Editing a nanobody against a Treponema acyltransferase

The starting design was a 123-residue nanobody that sat against several strands and the C-terminal tail of its target, an acyltransferase from Treponema. Every structure and binding outcome described here was predicted by computation, and none was measured.

Target sequence: MRSHRSEYKFKRIFIHFFRPLIENCVFISGFQRAKLFRLIGYKNIGKEVFLGCNAIVCKGVKIGKNCIVGAGSVVTKNLEENSVYAGVPAKKVGEHIL

Starting nanobody: QVQLVETGGGLVQAGGSLRLSCVASGGGAMLLTMGWFRQAPGKERDFVAGIDLVFDKTYYQDSVKGRFTISRDNAKNTVYLQMNSLKPEDTAVYYCKARVLYTQGPPRVEDVWGRGTLVTVSS

The two are predicted to dock like this:
């Protein structure tokens, strides 16, 4: 029990430290940013998601596949697939279709 | 605001080839998708081919698969449509369309259309 609690606290500290680096990195694409978020524990971010630079994703939020989140947005609610979101708080501004 | 300019249309004999270009210009927007639609006389505008610029996926109407190829040059904000093995039924005005996310002011998604380029395929 105590080792699991210590591991849990370490993981939270690790995520807290690296999340701002991923959010603010101007040298990676929004596609790469979404991949890095999945890697550090944001498991509810779908495949083929684009997170613009400085986008903030609240913990526990589900982001459907094929979504685009505009730069500087704050995602506080689950996002529908095949959609474009932007703003603070992020709102649907269009469909991601041809 | 984004503007689209098509070039490369013309007259060609059946079996021939043409390459259409669509150059996107203007700032303050992220290009999401670009594609080609065509309108034959007396008919509605139909989808031909498209590309998702964010995830690099291509899409084709069944009637052009294997004959037409859509591609892009990100350095020039240009999308191309290589049309091979052309048939008289490919005769139409070809329009470029882009779906864009504007980020200046209230965020919004809009569709932008070019003016079109005529392709005529003679027998």
């Amino acid at each position: 029990m105590r080792s699991h609690r210590s591991e849990y606290k370490f993981k939270r500290i690790f995520i807290h430290f690296f999340r701002p680096l991923i959010e603010n990195c101007v040298f990676i694409s929004g596609f790469q940013r979404a991949k890095l978020f999945r890697l550090i524990g944001y498991k509810n971010i779908g495949k083929e998601v684009f997170l613009g630079c400085n986008a903030i994703v609240c913990k526990g939020v589900k982001i459907g596949k094929n979504c685009i989140v505009g730069a500087g947005s704050v995602v506080t609610k689950n996002l529908e697939e095949n959609s474009v979101y932007a703003g603070v708080p992020a709102k649907k501004v269009g469909e991601h279709i041809l | 605001q984004v503007q689209l300019v098509e070039t490369g249309g013309g007259l060609v004999q059946a079996g021939g080839s043409l390459r259409l270009s669509c150059v996107a210009s203007g700032g303050g927007a992220m290009l999401l998708t670009m594609g080609w639609f065509r309108q034959a006389p007396g008919k509605e505008r139909d989808f031909v081919a498209g590309i998702d610029l964010v995830f690099d996926k291509t899409y084709y109407q069944d009637s052009v698969k294997g004959r037409f190829t859509i591609s892009r040059d990100n350095a020039k904000n240009t999308v191309y449509l290589q049309m091979n093995s052309l048939k008289p039924e490919d005769t139409a005005v070809y329009y470029c369309k882009a779906r864009v996310l504007y980020t200046q002011g209230p965020p919004r998604v809009e569709d932008v259309w070019g003016r079109g380029t005529l392709v005529t395929v003679s027998s």

Residues are numbered sequentially along each chain, without an antibody numbering scheme. In CDR1, M30, L32 and T33 lay against target F50, I68 and L98, respectively. In CDR2, V54 and F55 covered the patch around target F50, D52 hydrogen-bonded to target H96, and K57 formed a salt bridge with target E48. Binder Y59 and framework F47 also met target L98. In CDR3, K97 and R99 hydrogen-bonded to the backbone of the tail, while L101, P107 and V109 rested on target V84, A86, V93 and G94. Each design was made from the best one so far, called the template.

1. P107A, in CDR3, was predicted to be harmless, with no real gain either. Proline had rested against target A86, whereas alanine only grazed target A86 and V93. Close packing by the proline ring therefore seemed to contribute little. The starting design remained the template.

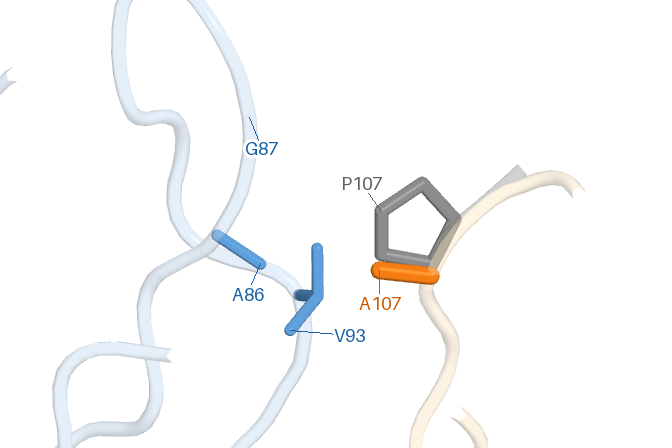
P107A beside target A86, G87 and V93, with the old side chain in gray, the new one in orange and target residues in blue. Each close-up shows one of several predicted models, with close polar atoms joined by dashes; only those that persist from model to model count as bonds in the text.

2. T33D/P107I, in CDR1 and CDR3, was predicted to diminish binding greatly and was dropped. Threonine had contacted target L98, and proline target A86, but the edited nanobody could not be placed reliably. A charge beside leucine or a branched side chain beside alanine might have fitted poorly; the two effects could not be separated.

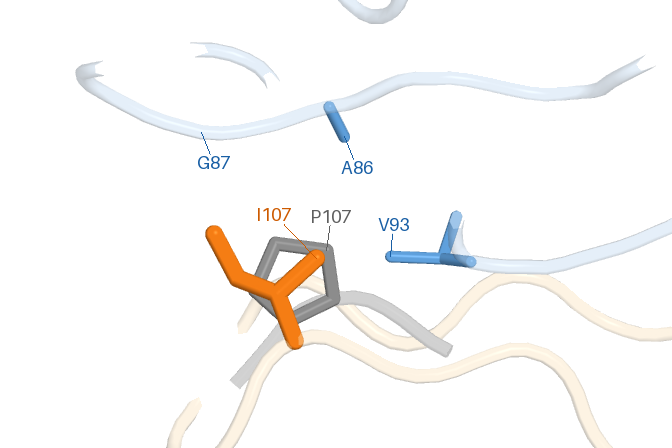
P107I with target A86, G87 and V93.

3. L32F/D52E, in CDR1 and CDR2, left predicted binding about the same. Phenylalanine kept the contact with target I68 and added V84 and H96, while glutamate preserved the hydrogen bond to target H96 and also lay against it. Binder R99 gained contact with target L98, but binder K97 lost its hydrogen bond there. Gains and losses may have cancelled, and neither edit was kept.

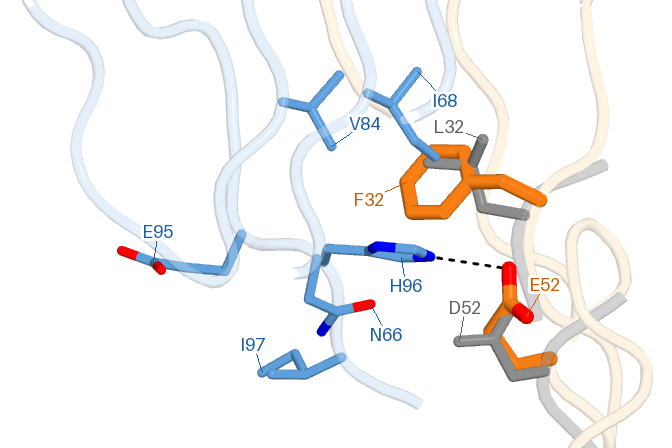
L32F/D52E near target I68, V84 and H96.

4. K97F, in CDR3, was predicted to be harmful and was discarded. Lysine had donated a hydrogen bond to the backbone of target L98. Phenylalanine, whose side chain has no donor, found no stable contact. Binder F47 also lost target L98, and binder R99 exchanged its bond to target E95 and its packing against target I97 for a bond to the I97 backbone. The edit appeared to unsettle the wider grip on the tail.

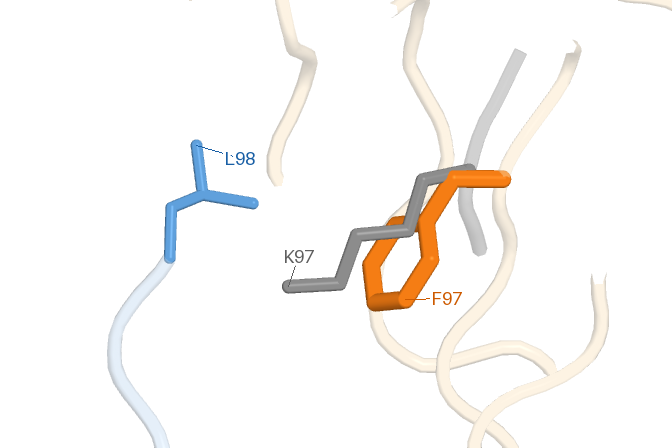
K97F beside target L98.

5. V54M/Y59S, both in CDR2, was predicted to boost binding. Methionine retained valine's contacts with target F50 and I68 and reached H96, and binder F55 gained target I68. Serine only skimmed target L98, where tyrosine had packed. Binder F47, K97 and R99 each lost an interaction with the tail. The longer, flexible methionine may have filled the hydrophobic patch well enough to outweigh those losses, though neither edit was tested alone. This design became the template.

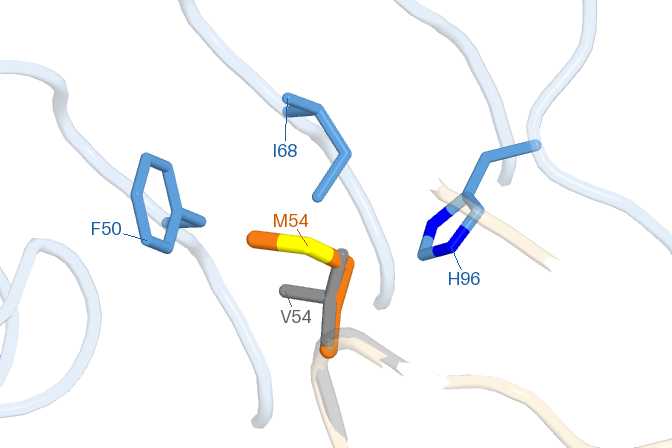
V54M among target F50, I68 and H96.

6. G50E/K57N, in CDR2, was predicted to be very harmful and was not kept. No dependable bound arrangement emerged. In the template, binder G50 lay just within reach of target L98, and binder K57 paired with target E48. Neutral asparagine could not preserve that salt bridge, and glutamate brought bulk and charge near a leucine, so either edit could have been responsible.

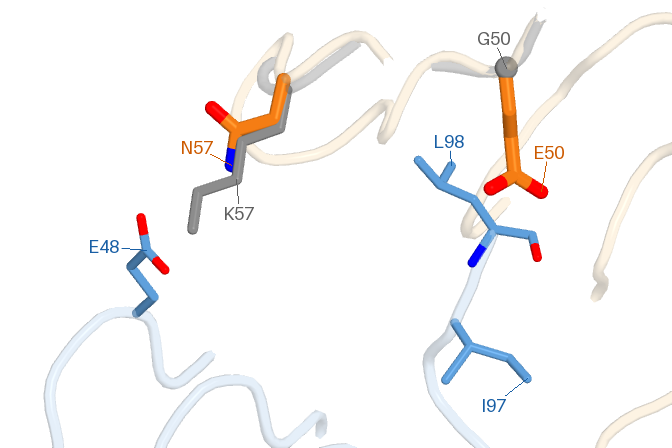
G50E/K57N laid onto the earlier design's pose, with target E48, I97 and L98.

7. With D52Q/F55R, in CDR2, predicted binding was essentially unchanged. Glutamine hydrogen-bonded to the backbone of target H96 and added packing against L98. Arginine kept target F31 and E48 but gave up phenylalanine's contacts with V49, F50, I68 and H96, and binder M54 also lost target H96. A better hold on the tail may have offset the reduced hydrophobic coverage. The template stayed as it was.

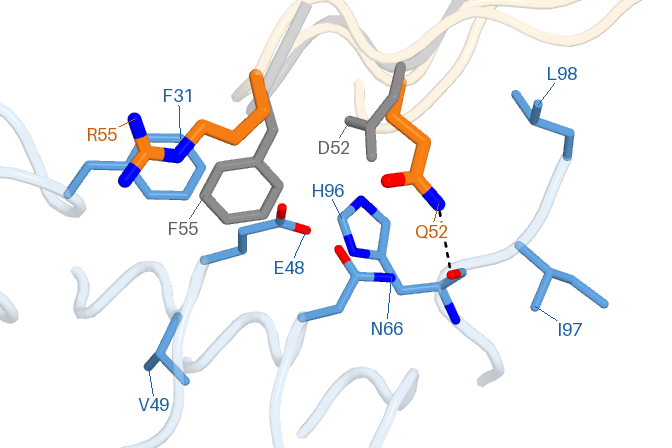
D52Q/F55R near target F31, E48, H96 and L98.

8. L32W/R99Y, in CDR1 and CDR3, was predicted to diminish binding sharply and was set aside. In the template, binder L32 lay against target V84 and binder R99 bonded to the backbone of target E95. The new pose was too uncertain to assign contacts. Tryptophan may have been too large, or tyrosine unable to reproduce arginine's hydrogen bond.

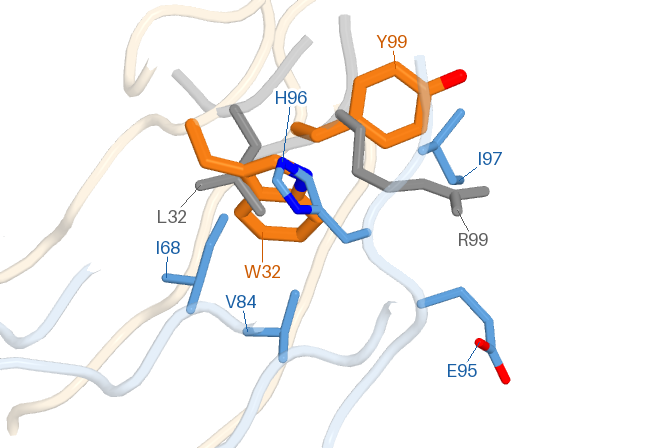
L32W/R99Y with target I68, V84, E95 and H96.

9. T33P/M54V, in CDR1 and CDR2, was predicted to be harmful. Proline still met target L98, while the restored valine kept target F50 and I68 but lost H96. New tail contacts from binder K97 and R99 did not make up the difference. This fitted a benefit from methionine's reach, although proline could also have strained CDR1. The template kept T33 and M54.

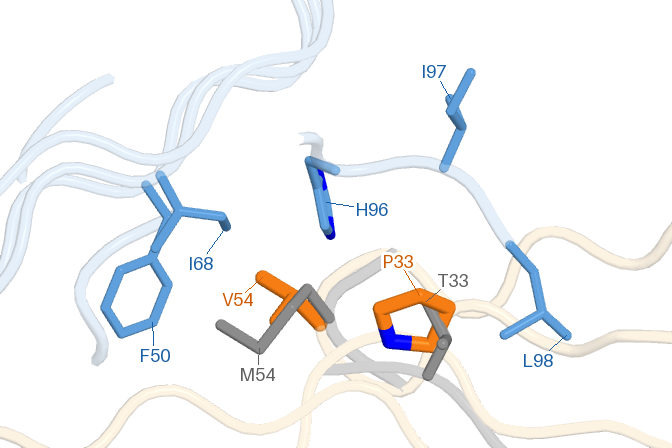
T33P/M54V near target F50, I68, H96 and L98.

10. L32V, in CDR1, was predicted to diminish binding, so leucine stayed. Valine contacted target I68 in place of V84. Nearby, binder M54 lost target H96 and binder F55 lost target I68. The shorter, beta-branched side chain may have given less support to the neighboring CDR2 packing.

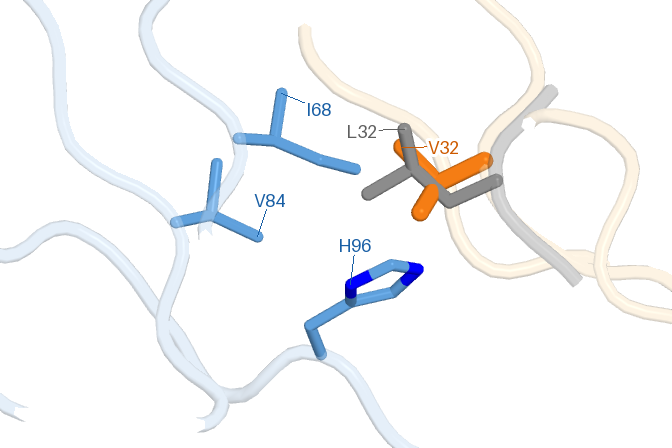
L32V among target I68, V84 and H96.

11. L32Q/L101W, in CDR1 and CDR3, was predicted to be strongly harmful and was dropped. Both leucines had rested on target V84, and no trustworthy pose was found after their replacement. Polar glutamine may have suited this hydrophobic surface poorly, or tryptophan may have crowded it.

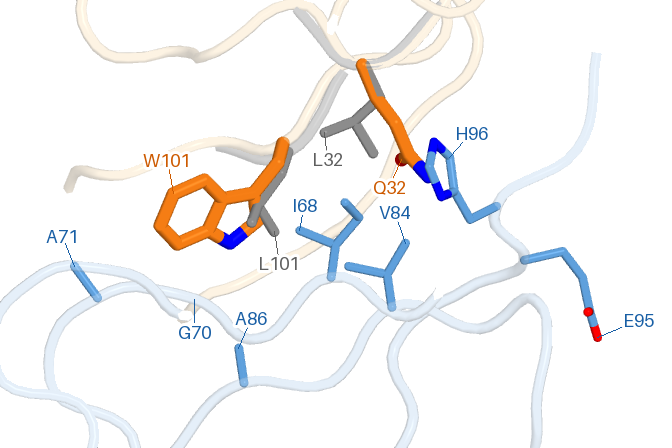
L32Q/L101W laid onto the earlier design's pose, with target I68, G70, V84 and A86.

12. G50E/R99H, in CDR2 and CDR3, was predicted to diminish binding severely. Glutamate packed against target L98, but histidine only brushed target E95, losing arginine's backbone hydrogen bond. Binder T33, M54 and F55 lost target L98, H96 and I68, respectively, although binder D52 gained target L98 and binder L101 gained target A86. Every design that replaced binder G50 or R99 fared much worse, but always with a second edit present. Both original residues stayed.

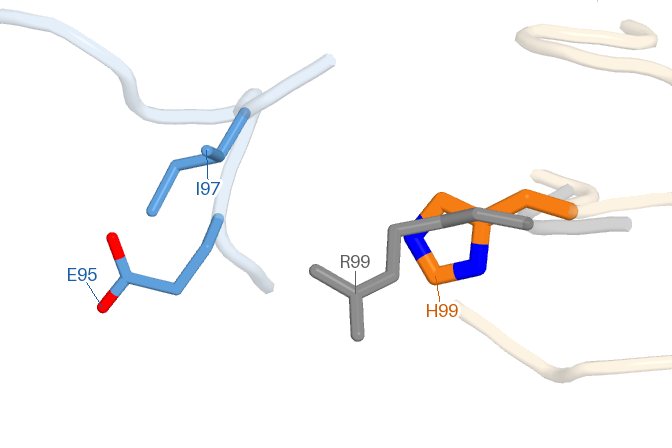
R99H beside target E95 and I97.

13. P107L, in CDR3, was predicted to be harmful and was not carried forward. Leucine met target A86 just as proline had, and the only loss was between binder L32 and target V84, so the contacts explained little. Since alanine had been tolerated here, extra bulk was a likelier cause than loss of the ring.

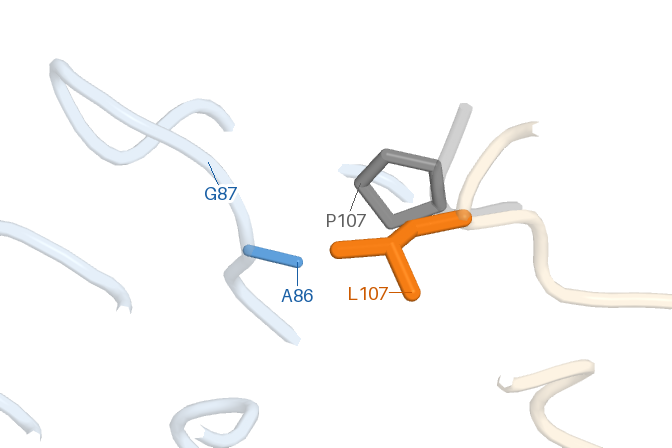
P107L beside target A86 and G87.

14. F55R alone, in CDR2, was predicted to diminish binding and was discarded. Arginine held target F31 and E48 and hydrogen-bonded to N66, but lost target V49, F50, I68 and H96. One polar bond apparently could not replace the ring's broad packing. The comparison with design 7, made from the same template, suggested that D52Q had compensated there.

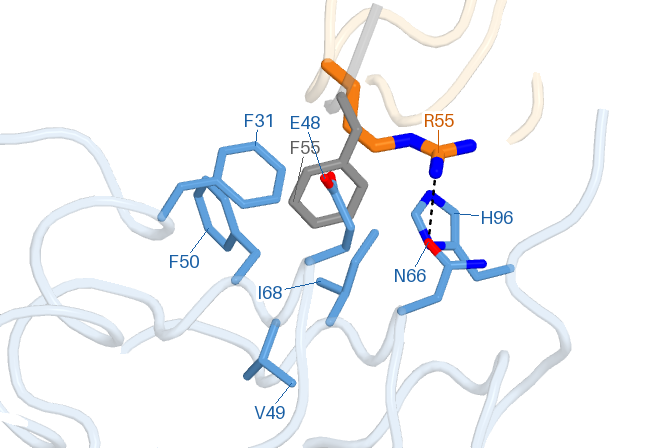
F55R among target F31, E48, F50 and N66.

15. F55Y, at the same CDR2 position, was predicted to be highly harmful. Phenylalanine had fitted among target F31, E48, V49, F50, I68 and H96, while the tyrosine design had no reliable placement. Its added hydroxyl may have lacked room or a hydrogen-bonding partner, though there were no contacts to confirm this. The template kept F55.

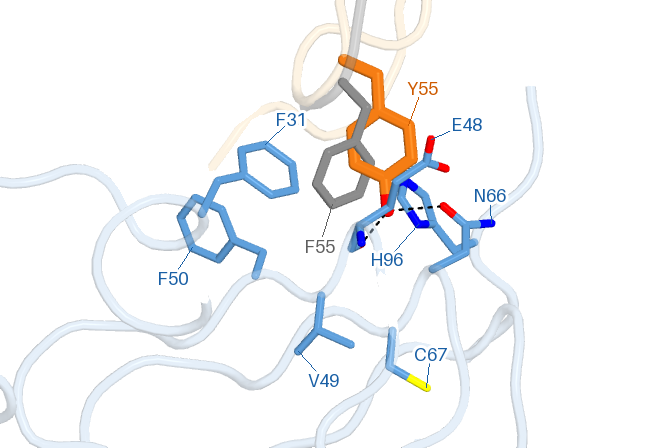
F55Y among target F31, V49, F50, C67 and H96.

16. L101F, in CDR3, was predicted to be helpful. Leucine had packed only against target V84, whereas phenylalanine spread across target I68, G70, V84 and A86. Binder L32 shifted from target V84 to H96. The target's small glycine and alanine probably left room for a flat ring to lie close to the surface. This design became the template.

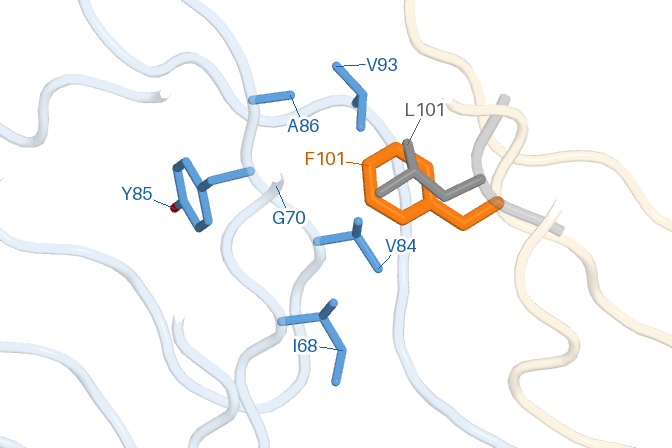
L101F with target I68, G70, V84 and A86.

17. D52Y/K57R, in CDR2, was predicted to boost binding, and both edits were kept. Tyrosine traded aspartate's hydrogen bond to target H96 for packing along H96, I97 and L98. Arginine preserved the salt bridge with target E48, lay against that residue and added a hydrogen bond to target N66. Binder L32, F47 and F55 gained target I68, L98 and F50, respectively, while binder M54 lost target F31 and H96. The ring's coverage of the tail and arginine's ability to serve two polar partners could each have helped, but their shares were not separated.

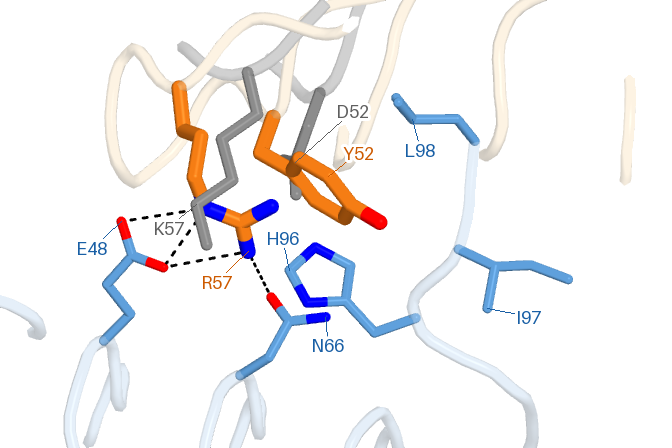
D52Y/K57R with target E48, N66, H96, I97 and L98.

Design 17 was the best overall. It carried D52Y/V54M/K57R/Y59S/L101F, had a confidently modelled interface, and was predicted to bind far better than the starting design.

Final nanobody: QVQLVETGGGLVQAGGSLRLSCVASGGGAMLLTMGWFRQAPGKERDFVAGIYLMFDRTSYQDSVKGRFTISRDNAKNTVYLQMNSLKPEDTAVYYCKARVFYTQGPPRVEDVWGRGTLVTVSS

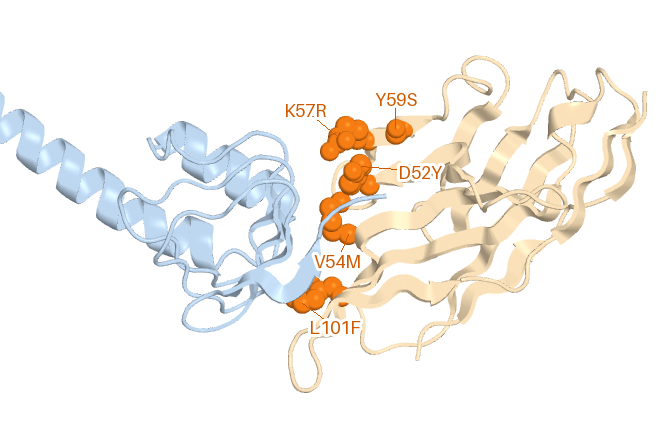
The whole final complex, with the target in pale blue, the binder in pale orange and the side chains that differ from the start as orange spheres.

The predictions favored a binder that covered the target's hydrophobic strands with closely fitted nonpolar side chains. Single edits gave the clearest support for phenylalanine at binder position 55, against target F31, V49 and F50, and phenylalanine at 101, over target G70, V84 and A86. Leucine at binder position 32 was preferred to valine, with phenylalanine tolerated in a pair, and proline or alanine suited 107. Paired edits supported methionine at 54 on target F50 and I68, tyrosine at 52 along the tail, and arginine at 57 beside target E48 and N66. The best design also retained binder K97 and R99 as hydrogen-bond donors to the tail's backbone.

In the binder, the predictions disfavored arginine and especially tyrosine at 55, valine at 32, phenylalanine at 97 and leucine at 107. With less certainty, because the edits came in pairs, they also argued against glutamate at 50, aspartate or proline at 33, glutamine at 32, tryptophan at 32 or 101, and removing the positive side chain at 57 or 99.